A binder to this site on the membrane-bound lysozyme inhibitor of C-type lysozyme from Yersinia enterocolitica faces mixed chemistry. Aromatic side chains lie on strands among acidic and basic ones, bordered by loops. Covering the nonpolar surface is favorable, but any polar group stripped of water along the way needs a new partner.

Target sequence: CSLVQPKNETLHYQCGGTKLTVMQDNKQDKVSLVLDGKQLTLPQVRAASGAKYSDNHYTFWSKGNTAFVERDEKVIINDCRLLTTPNDSILQGEDR

Starting antibody Fv: VH: QVQLVQSGAEVKKPGASVKVSCKASGYSIQYHLIHWVRQAPGQGLEWMGYIFSYFEDIKYNEKFKGKATMTSDTSASTAYMELSSLRSDDTAVYYCARSRGPTDSLRYWGQGTTVTVSS VL: DIVMTQSPSTLSASVGDRVTITCKASQSIGGYLAWYQQKPGKAPKLLISDASDLKSGVPSRFSGSGSGTEFTLTISSLQPDDFATYFCQQIYSAPLTFGQGTKLEIK

Computed backbone of the complex, before any changes:
């Protein structure tokens, strides 16, 4: 059996003038991202709205195509929109 | 430091409306849920709903749907709750509150706004 | 709606006493429960999140325990500052209901 792991998804956000890459681990309910050269892994926590991932210092909070990042109760990355143009599932392409 | 400062006490007649404000400092209100909680005189706390402006998400306790309208002005860092068609049993202290960290527990509270409805 | 029932409604105690307040949920809420303290004329103050996580700045004589449907708040040695009303709140599912409160009075 090779039901080894759910596929990790790489999510690309445009956050104003900055890009944010988020690696989503759907099996373990975690996200990973790099900020200031640091690898962060944030477990999912319960939220009334959206999907929230936090390690008590950093929070990545998303809903639909939007997201933001908070550090110690200060928003450090905002105005994020998920990039949904050709690079989403890019290697699949259309069956031609 | 996160602070929530609410508008002052209001005295209203039955049938009127009132709009309570909740101004946040120390963060922008749009990035967290702003909850509203009611406390009638000598009574317990009652959750009314929340607004999460960034995600355009508003949830009302069914008991207050149609009575309360929650809005926000992110440029003023202010949340609002309007109560319509006031009755004497709407007399209460109304609080705004915000969660902190990974939980939805209400860490930050406004000082409360007393609304008195009397004939 | 999830009903939160606190007991007792009023509790008289003396400085130095150990006090226990209980909160029962009408269905399982896991560990998603908060405890608040409220003094007259003031907003509630968060004491404990997630059933047992004592918030910074809250004296260590306060503790919370429980999961599922039954929860307790304990004050190990009552101080004059602790005379107040205490509320539990389930933070599991909207509407995010509170218990009716427990008034802790000086004996």
């Amino acid at each position: 059996c090779s039901l080894v792991q759910p596929k990790n998804e790489t999510l690309h956000y445009q956050c104003g003038g900055t890009k944010l890459t988020v690696m989503q681990d759907n099996k373990q309910d975690k996200v990973s991202l790099v900020l200031d050269g640091k690898q962060l892994t944030l477990p999912q926590v319960r939220a009334a709205s959206g999907a929230k991932y936090s390690d008590n210092h950093y929070t990545f909070w998303s809903k639909g195509n939007t997201a933001f990042v908070e550090r110690d109760e200060k928003v450090i990355i905002n105005d994020c929109r998920l990039l949904t143009t050709p690079n989403d599932s890019i290697l699949q392409g259309e069956d031609r | 430091q996160v602070q929530l400062v609410q508008s002052g006490a209001e005295v209203k007649k039955p049938g009127a409306s009132v709009k309570v404000s909740c101004k946040a400092s120390g963060y922008s209100i749009q990035y967290h849920l702003i909850h509203w909680v009611r406390q009638a005189p000598g009574q317990g706390l009652e959750w009314m709903g929340y607004i999460f402006s960034y995600f355009e998400d508003i949830k009302y306790n069914e008991k207050f749907k149609g009575k309360a309208t929650m809005t926000s002005d992110t440029s003023a860092s202010t949340a609002y709750m309007e109560l319509s068609s006031l009755r004497s049993d709407d007399t209460a202290v109304y609080y705004c509150a915000r969660s902190r960290g990974p939980t939805d527990s209400l860490r930050y509270w406004g000082q409360g706004t007393t609304v008195t409805v009397s004939s | 709606d999830i009903v939160m029932t606190q007991s007792p409604s009023t509790l008289s105690a003396s400085v130095g006493d150990r006090v226990t307040i209980t909160c029962k949920a009408s269905q399982s809420i896991g560990g998603y429960l908060a405890w608040y303290q409220q003094k007259p004329g003031k907003a509630p103050k968060l004491l404990i999140s997630d059933a047992s996580d004592l918030k910074s700045g809250v004296p260590s004589r306060f503790s919370g325990s429980g999961s599922g449907t039954e929860f307790t708040l304990t004050i190990s040695s009552l101080q004059p500052d602790d005379f107040a009303t205490y509320f539990c709140q389930q933070i599991y599912s909207a509407p995010l209901t509170f218990g009716q409160g427990t008034k802790l009075e000086i004996k």

Binder residues are marked HC (heavy chain) or LC (light chain), and unmarked residues belong to the target. Numbering is sequential along each chain. All structures and binding outcomes here come from computational prediction, not measurement. Each candidate is made from, and compared with, the parent sequence, meaning the best design so far.

## Candidate 1

HC Asp104Leu, in CDR-H3, is predicted to be harmless but brings no gain, so the parent sequence stays. The aspartate hydrogen-bonds to the backbone of target Ala48, whereas leucine rests against that residue. A polar contact appears to be traded for a nonpolar one of similar worth.

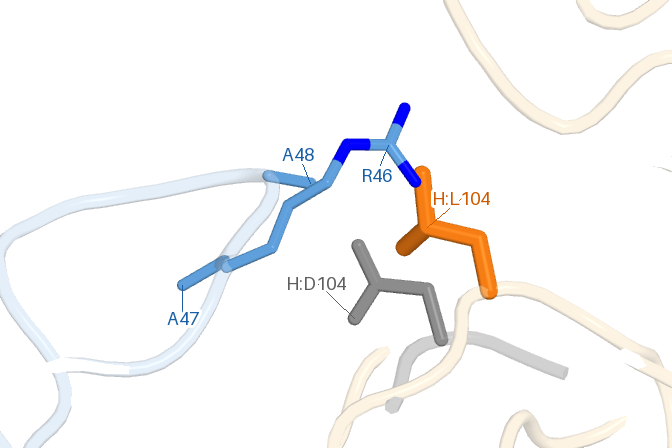
HC Asp104Leu beside Arg46, Ala47 and Ala48, with the old side chain gray, the new one orange and target residues blue. In every panel, a dashed line is a polar contact in that particular model; a bond that most other predictions lack is treated as absent in the text.

## Candidate 2

The predicted effect of HC Ser28Asp/His32Arg is positive, and both CDR-H1 mutations are kept. HC His32 hydrogen-bonds to and touches Glu70; arginine forms a salt bridge with it. Elsewhere, HC Arg98 loses its bridge to Glu73. HC position 28 makes no steady contact either way, so the new charge pair is a plausible explanation, though neither mutation is tested alone.

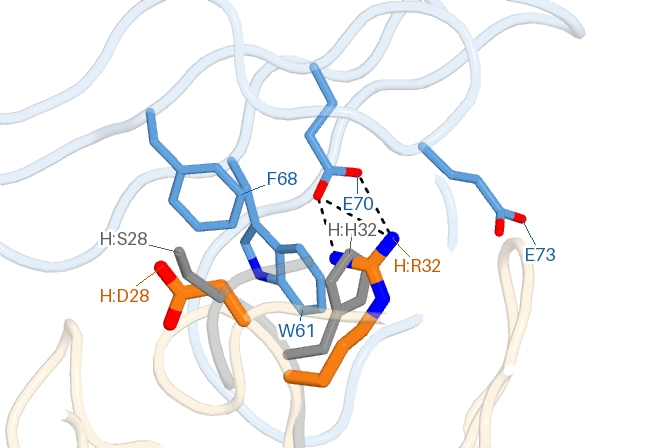
HC Ser28Asp/His32Arg with Trp61, Phe68, Glu70 and Glu73.

## Candidate 3

HC Leu33Glu with LC Asp53Asn/Leu96Tyr is predicted to be advantageous and becomes the parent sequence. HC Leu33 lies against Trp61, while glutamate hydrogen-bonds to the Ser49 backbone. LC Tyr96 reaches Ala48, which the smaller leucine does not, and LC position 53 stays out of contact. Fuller engagement of this target loop may explain the shared gain.

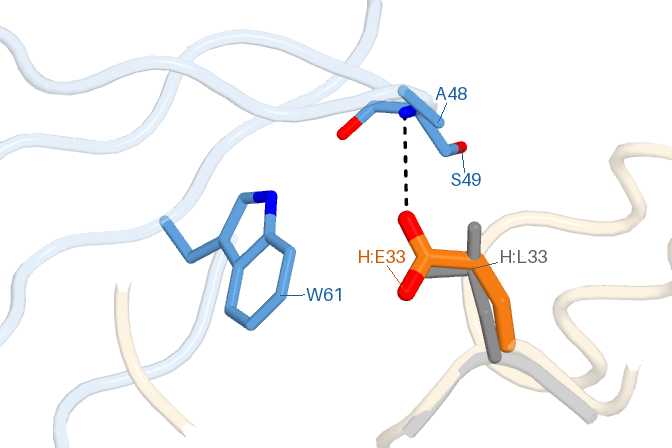
HC Leu33Glu with Ala48, Ser49 and Trp61.

## Candidate 4

With LC Ile91Asp, predicted affinity is lower, and the mutation is dropped. The backbone hydrogen bond from this position to Arg46 disappears, as does that from LC Tyr92, although LC Tyr32 gains a bond to the arginine. The aspartate finds no steady target partner. Isoleucine may help hold CDR-L3 in a suitable shape.

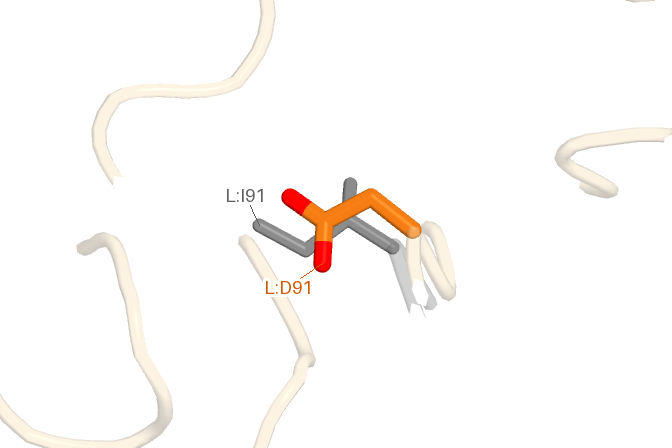
LC Ile91Asp, with no target residue close enough to draw.

## Candidate 5

HC Arg32Ile/Pro102Tyr/Asp104Trp is predicted to be harmful and is set aside. Isoleucine loses the arginine's Glu70 salt bridge and Trp61 contact. HC Tyr102 keeps proline's contact with Val45 and adds Asn56, while HC Trp104 covers Arg46 through Ala48 in place of a hydrogen bond. The added aromatic surface may not repay the lost polar interactions.

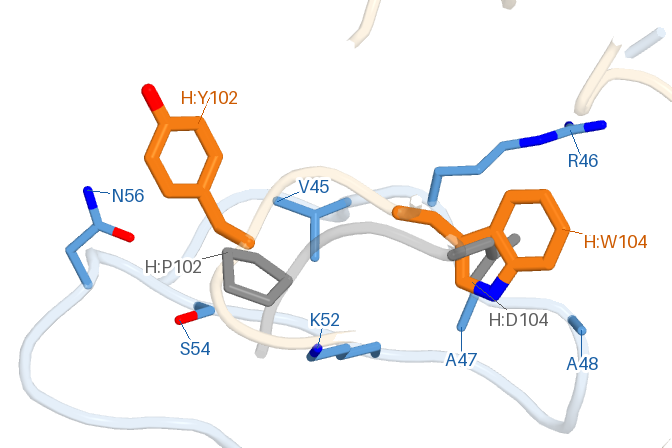
HC Pro102Tyr/Asp104Trp with Val45 through Ala48, Lys52 and Asn56.

## Candidate 6

For HC Tyr31Met/Tyr50Ser with LC Tyr32Gln, the predicted effect is negative, so the parent sequence stands. HC Met31 still touches Phe68 and Val75 but loses tyrosine's hydrogen bond to Asn78. HC Ser50 no longer reaches Ala48 or Ser49, and HC Glu33 loses its Ser49 bond. These losses seem to outweigh gains such as the hydrogen bond from LC Gln32 to Arg46.

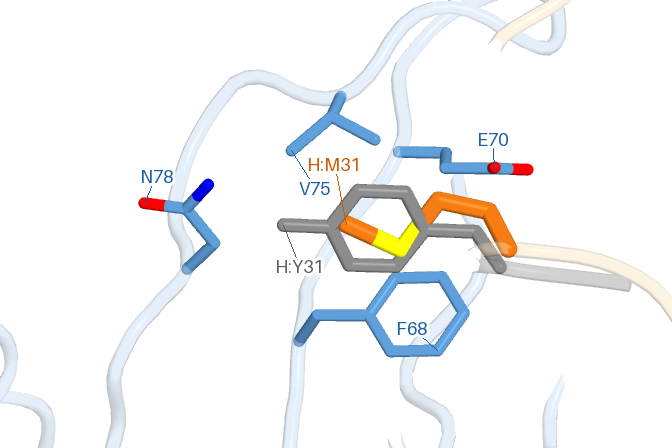
HC Tyr31Met with Phe68, Glu70, Val75 and Asn78.

## Candidate 7

HC Tyr31Met/Tyr54Ile/Phe55Trp is predicted to be severely damaging and is discarded. In the parent sequence, all three rings meet Phe68, HC Phe55 also lies along Trp61 through Lys63, and HC Tyr54 hydrogen-bonds to the backbones of Ala67, Asp79 and Cys80. An isoleucine side chain cannot make such bonds, but the candidate cannot be placed reliably on the target, so the cause remains uncertain.

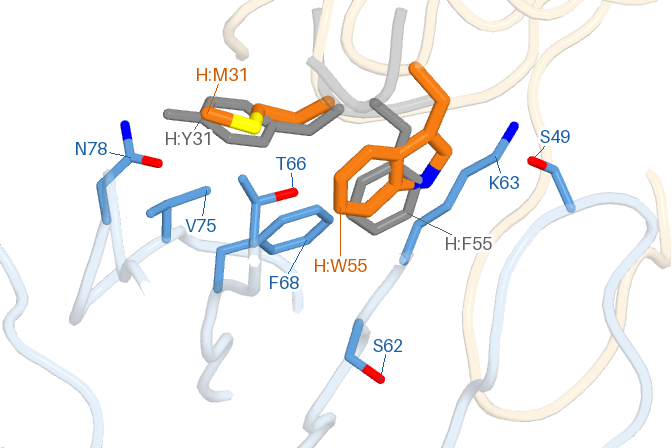
HC Tyr31Met/Phe55Trp with Ser62, Lys63, Phe68, Val75 and Asn78.

## Candidate 8

LC Gly30Asn is predicted to be tolerated, without benefit, and is not adopted. Neither residue holds a contact with the target, which suggests that this CDR-L1 position contributes little directly.

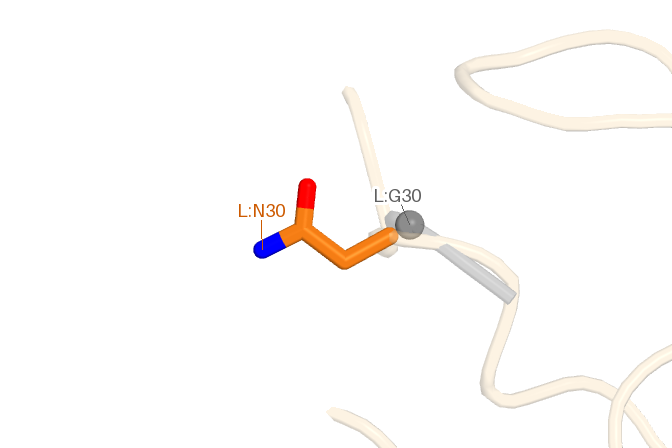
LC Gly30Asn, with no target residue near enough to show.

## Candidate 9

HC Glu33Leu with LC Tyr92Glu/Tyr96Leu gives lower predicted affinity and is not kept. HC Leu33 only grazes Ala48 and Ser49, giving up the hydrogen bond, and LC Leu96 loses Ala48. LC Glu92 retains the backbone bond to Arg46 and adds a salt bridge, apparently without offsetting the two reversions.

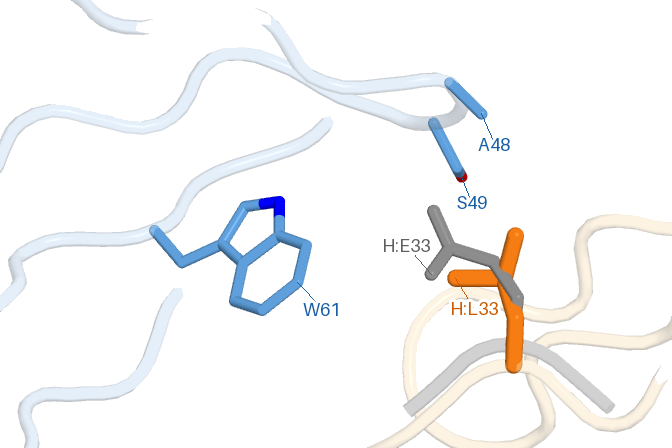
HC Glu33Leu with Ala48, Ser49 and Trp61.

## Candidate 10

HC Gly101His with LC Ile91Asp has a negative predicted effect, leaving the parent sequence unchanged. Glycine bonds to Lys52 through its backbone; histidine lies against Lys52 and hydrogen-bonds to it and Ser54. LC Asp91 keeps the backbone bond to Arg46 this time. It remains the likelier culprit given candidate 4, although its contacts here do not explain the decline.

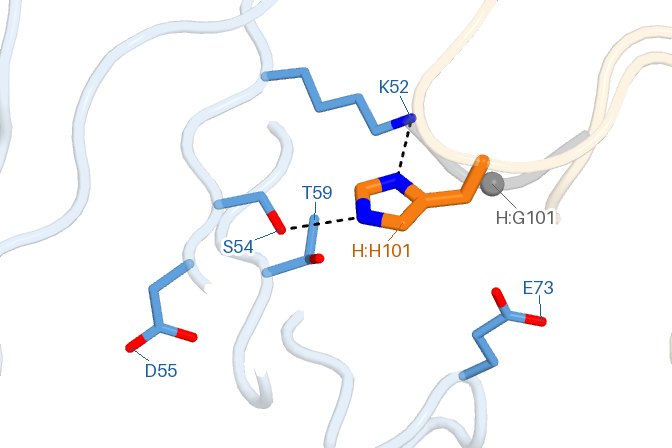
HC Gly101His with Lys52, Ser54, Asp55, Thr59 and Glu73.

## Candidate 11

HC Asp104Pro is predicted to be helpful and joins the parent sequence. Proline gives up the Ala48 backbone bond and only brushes Arg46 and Ala48, while HC Glu33 settles against Ala48 and Ser49, and LC Tyr92 against Arg46. Stiffening CDR-H3 or removing a charge from the interface could account for the gain.

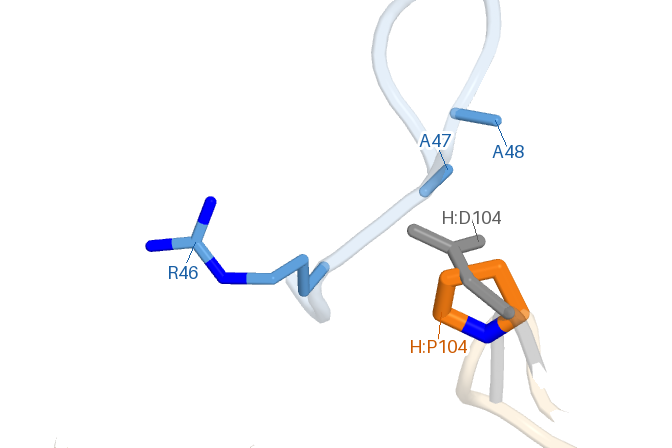
HC Asp104Pro with Arg46, Ala47 and Ala48.

## Candidate 12

With HC Ile29Leu/Glu33Leu/Pro102Ala, predicted affinity is much lower, and the set is rejected. HC Leu33 touches Trp61 instead of engaging Ala48 and Ser49. HC Ala102 still meets Val45, but neighboring HC Gly101 loses its Lys52 bond. HC position 29 remains out of contact. Lost hydrogen bonds and altered loop shape may both contribute.

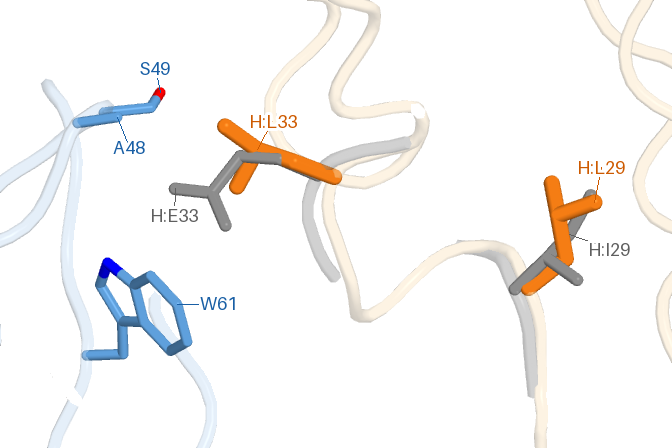
HC Ile29Leu/Glu33Leu with Ala48, Ser49 and Trp61.

## Candidate 13

The predicted effect of LC Tyr32Glu is neutral, so tyrosine stays. Glutamate preserves the contact with Arg46 and adds a salt bridge, while LC Tyr92 stops leaning on that arginine. The new charge pair may only just repay the lost packing and the cost of shedding water.

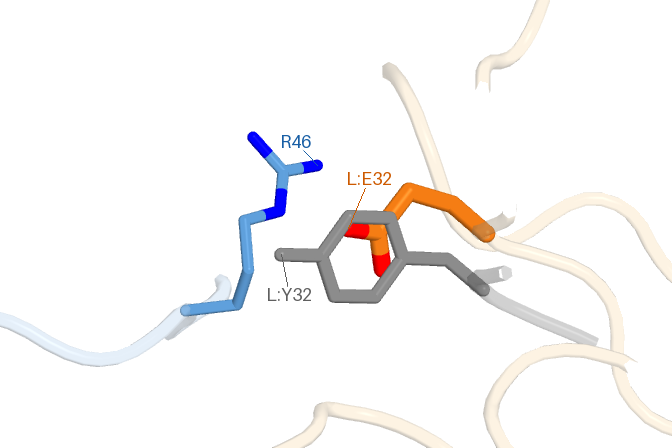
LC Tyr32Glu with Arg46.

## Candidate 14

HC Glu33Ile/Phe52Ile/Pro104Met is predicted to be very harmful and goes no further. It removes the carboxylate that bonds to Ser49, the ring that sits against Ser49, Trp61 and Phe68, and the proline near Arg46. No dependable binding geometry emerges, so the new contacts and each mutation's share are unknown.

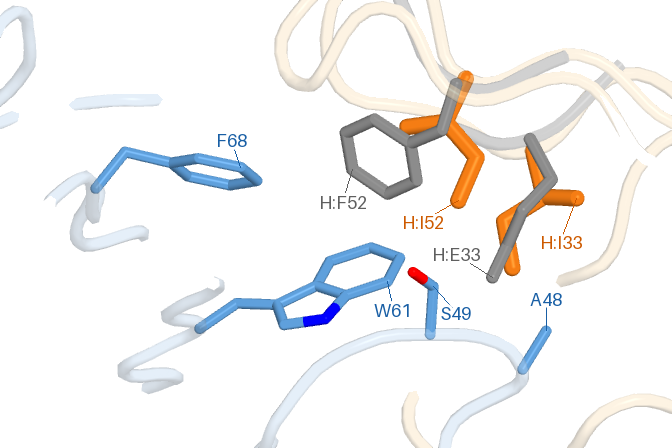
HC Glu33Ile/Phe52Ile with Ala48, Ser49, Trp61 and Phe68.

## Candidate 15

HC Gly101His alone gives slightly higher predicted affinity and is carried forward. In place of glycine's backbone bond to Lys52, histidine hydrogen-bonds to Lys52 and Ser54 and touches Thr59 and Glu73. Glu73 switches its salt bridge from HC Arg100 to HC Arg32. A ring that can both donate and accept hydrogen bonds seems suited to this polar patch.

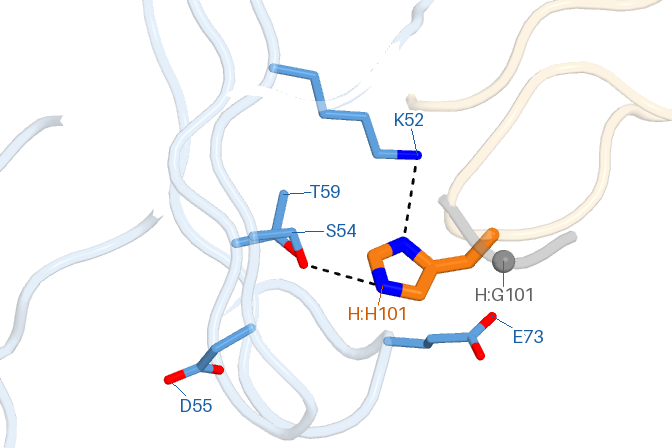
HC Gly101His among Lys52, Ser54, Asp55, Thr59 and Glu73.

## Candidate 16

HC Pro104Leu is predicted to be slightly advantageous and enters the parent sequence. Proline at this stage rests on Arg46, whereas leucine lies against Ala47 and Ala48, whose methyl groups plausibly suit it. Leucine merely matches aspartate in candidate 1, so its value seems to depend on the surrounding mutations.

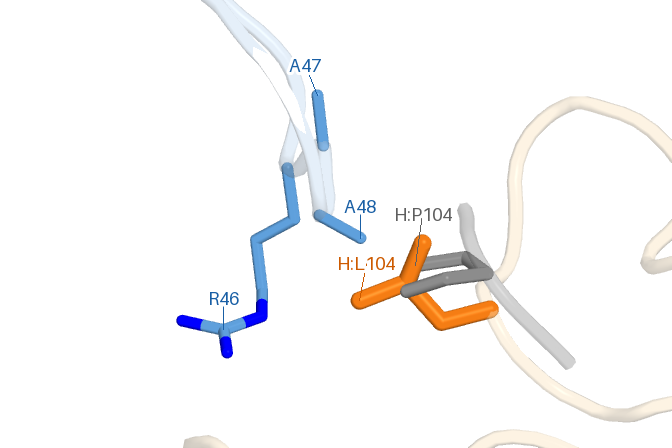
HC Pro104Leu with Arg46, Ala47 and Ala48.

## Candidate 17

HC Thr103Ser leaves predicted affinity about the same and is not retained. Neither residue steadily engages the target, so the lost methyl group probably matters little.

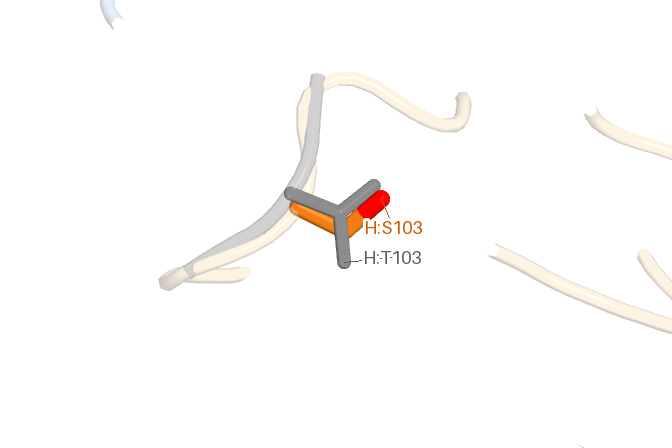
HC Thr103Ser, with no target residue within drawing range.

## The resulting design

Candidate 16 is the best overall, with a confidently modelled interface and far higher predicted affinity than the start. It carries HC Ser28Asp/His32Arg/Leu33Glu/Gly101His/Asp104Leu and LC Asp53Asn/Leu96Tyr.

Final sequence: VH: QVQLVQSGAEVKKPGASVKVSCKASGYDIQYREIHWVRQAPGQGLEWMGYIFSYFEDIKYNEKFKGKATMTSDTSASTAYMELSSLRSDDTAVYYCARSRHPTLSLRYWGQGTTVTVSS VL: DIVMTQSPSTLSASVGDRVTITCKASQSIGGYLAWYQQKPGKAPKLLISDASNLKSGVPSRFSGSGSGTEFTLTISSLQPDDFATYFCQQIYSAPYTFGQGTKLEIK

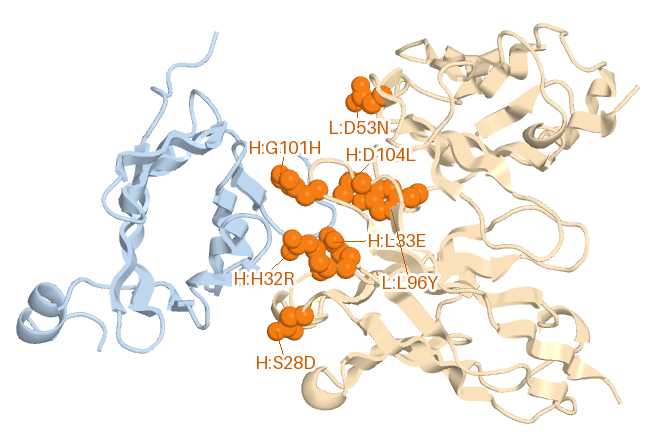
The whole final complex, with the target pale blue, the binder pale orange and side chains that differ from the start as orange spheres.

## What this target wants

The predictions favor aromatic residues around Trp61 and Phe68: HC Phe52 and HC Phe55 for packing, and HC Tyr31 and HC Tyr54 for packing plus hydrogen bonds. Beside them, they favor a cation at HC position 32 facing Glu70 and, modestly, histidine at HC position 101 for Lys52 and Ser54.

Along the Arg46 to Ser49 loop, the favored designs use HC Glu33 and HC Tyr50 to bond to the target backbone, LC Tyr96 to cover Ala48, and proline or leucine at HC position 104. Among the retained mutations, only those at HC positions 101 and 104 are tested singly.

The predictions disfavor aspartate at LC position 91, along with combinations that replace the heavy-chain aromatics or put an aliphatic residue back at HC position 33. Extra salt bridges to Arg46 show no predicted net benefit.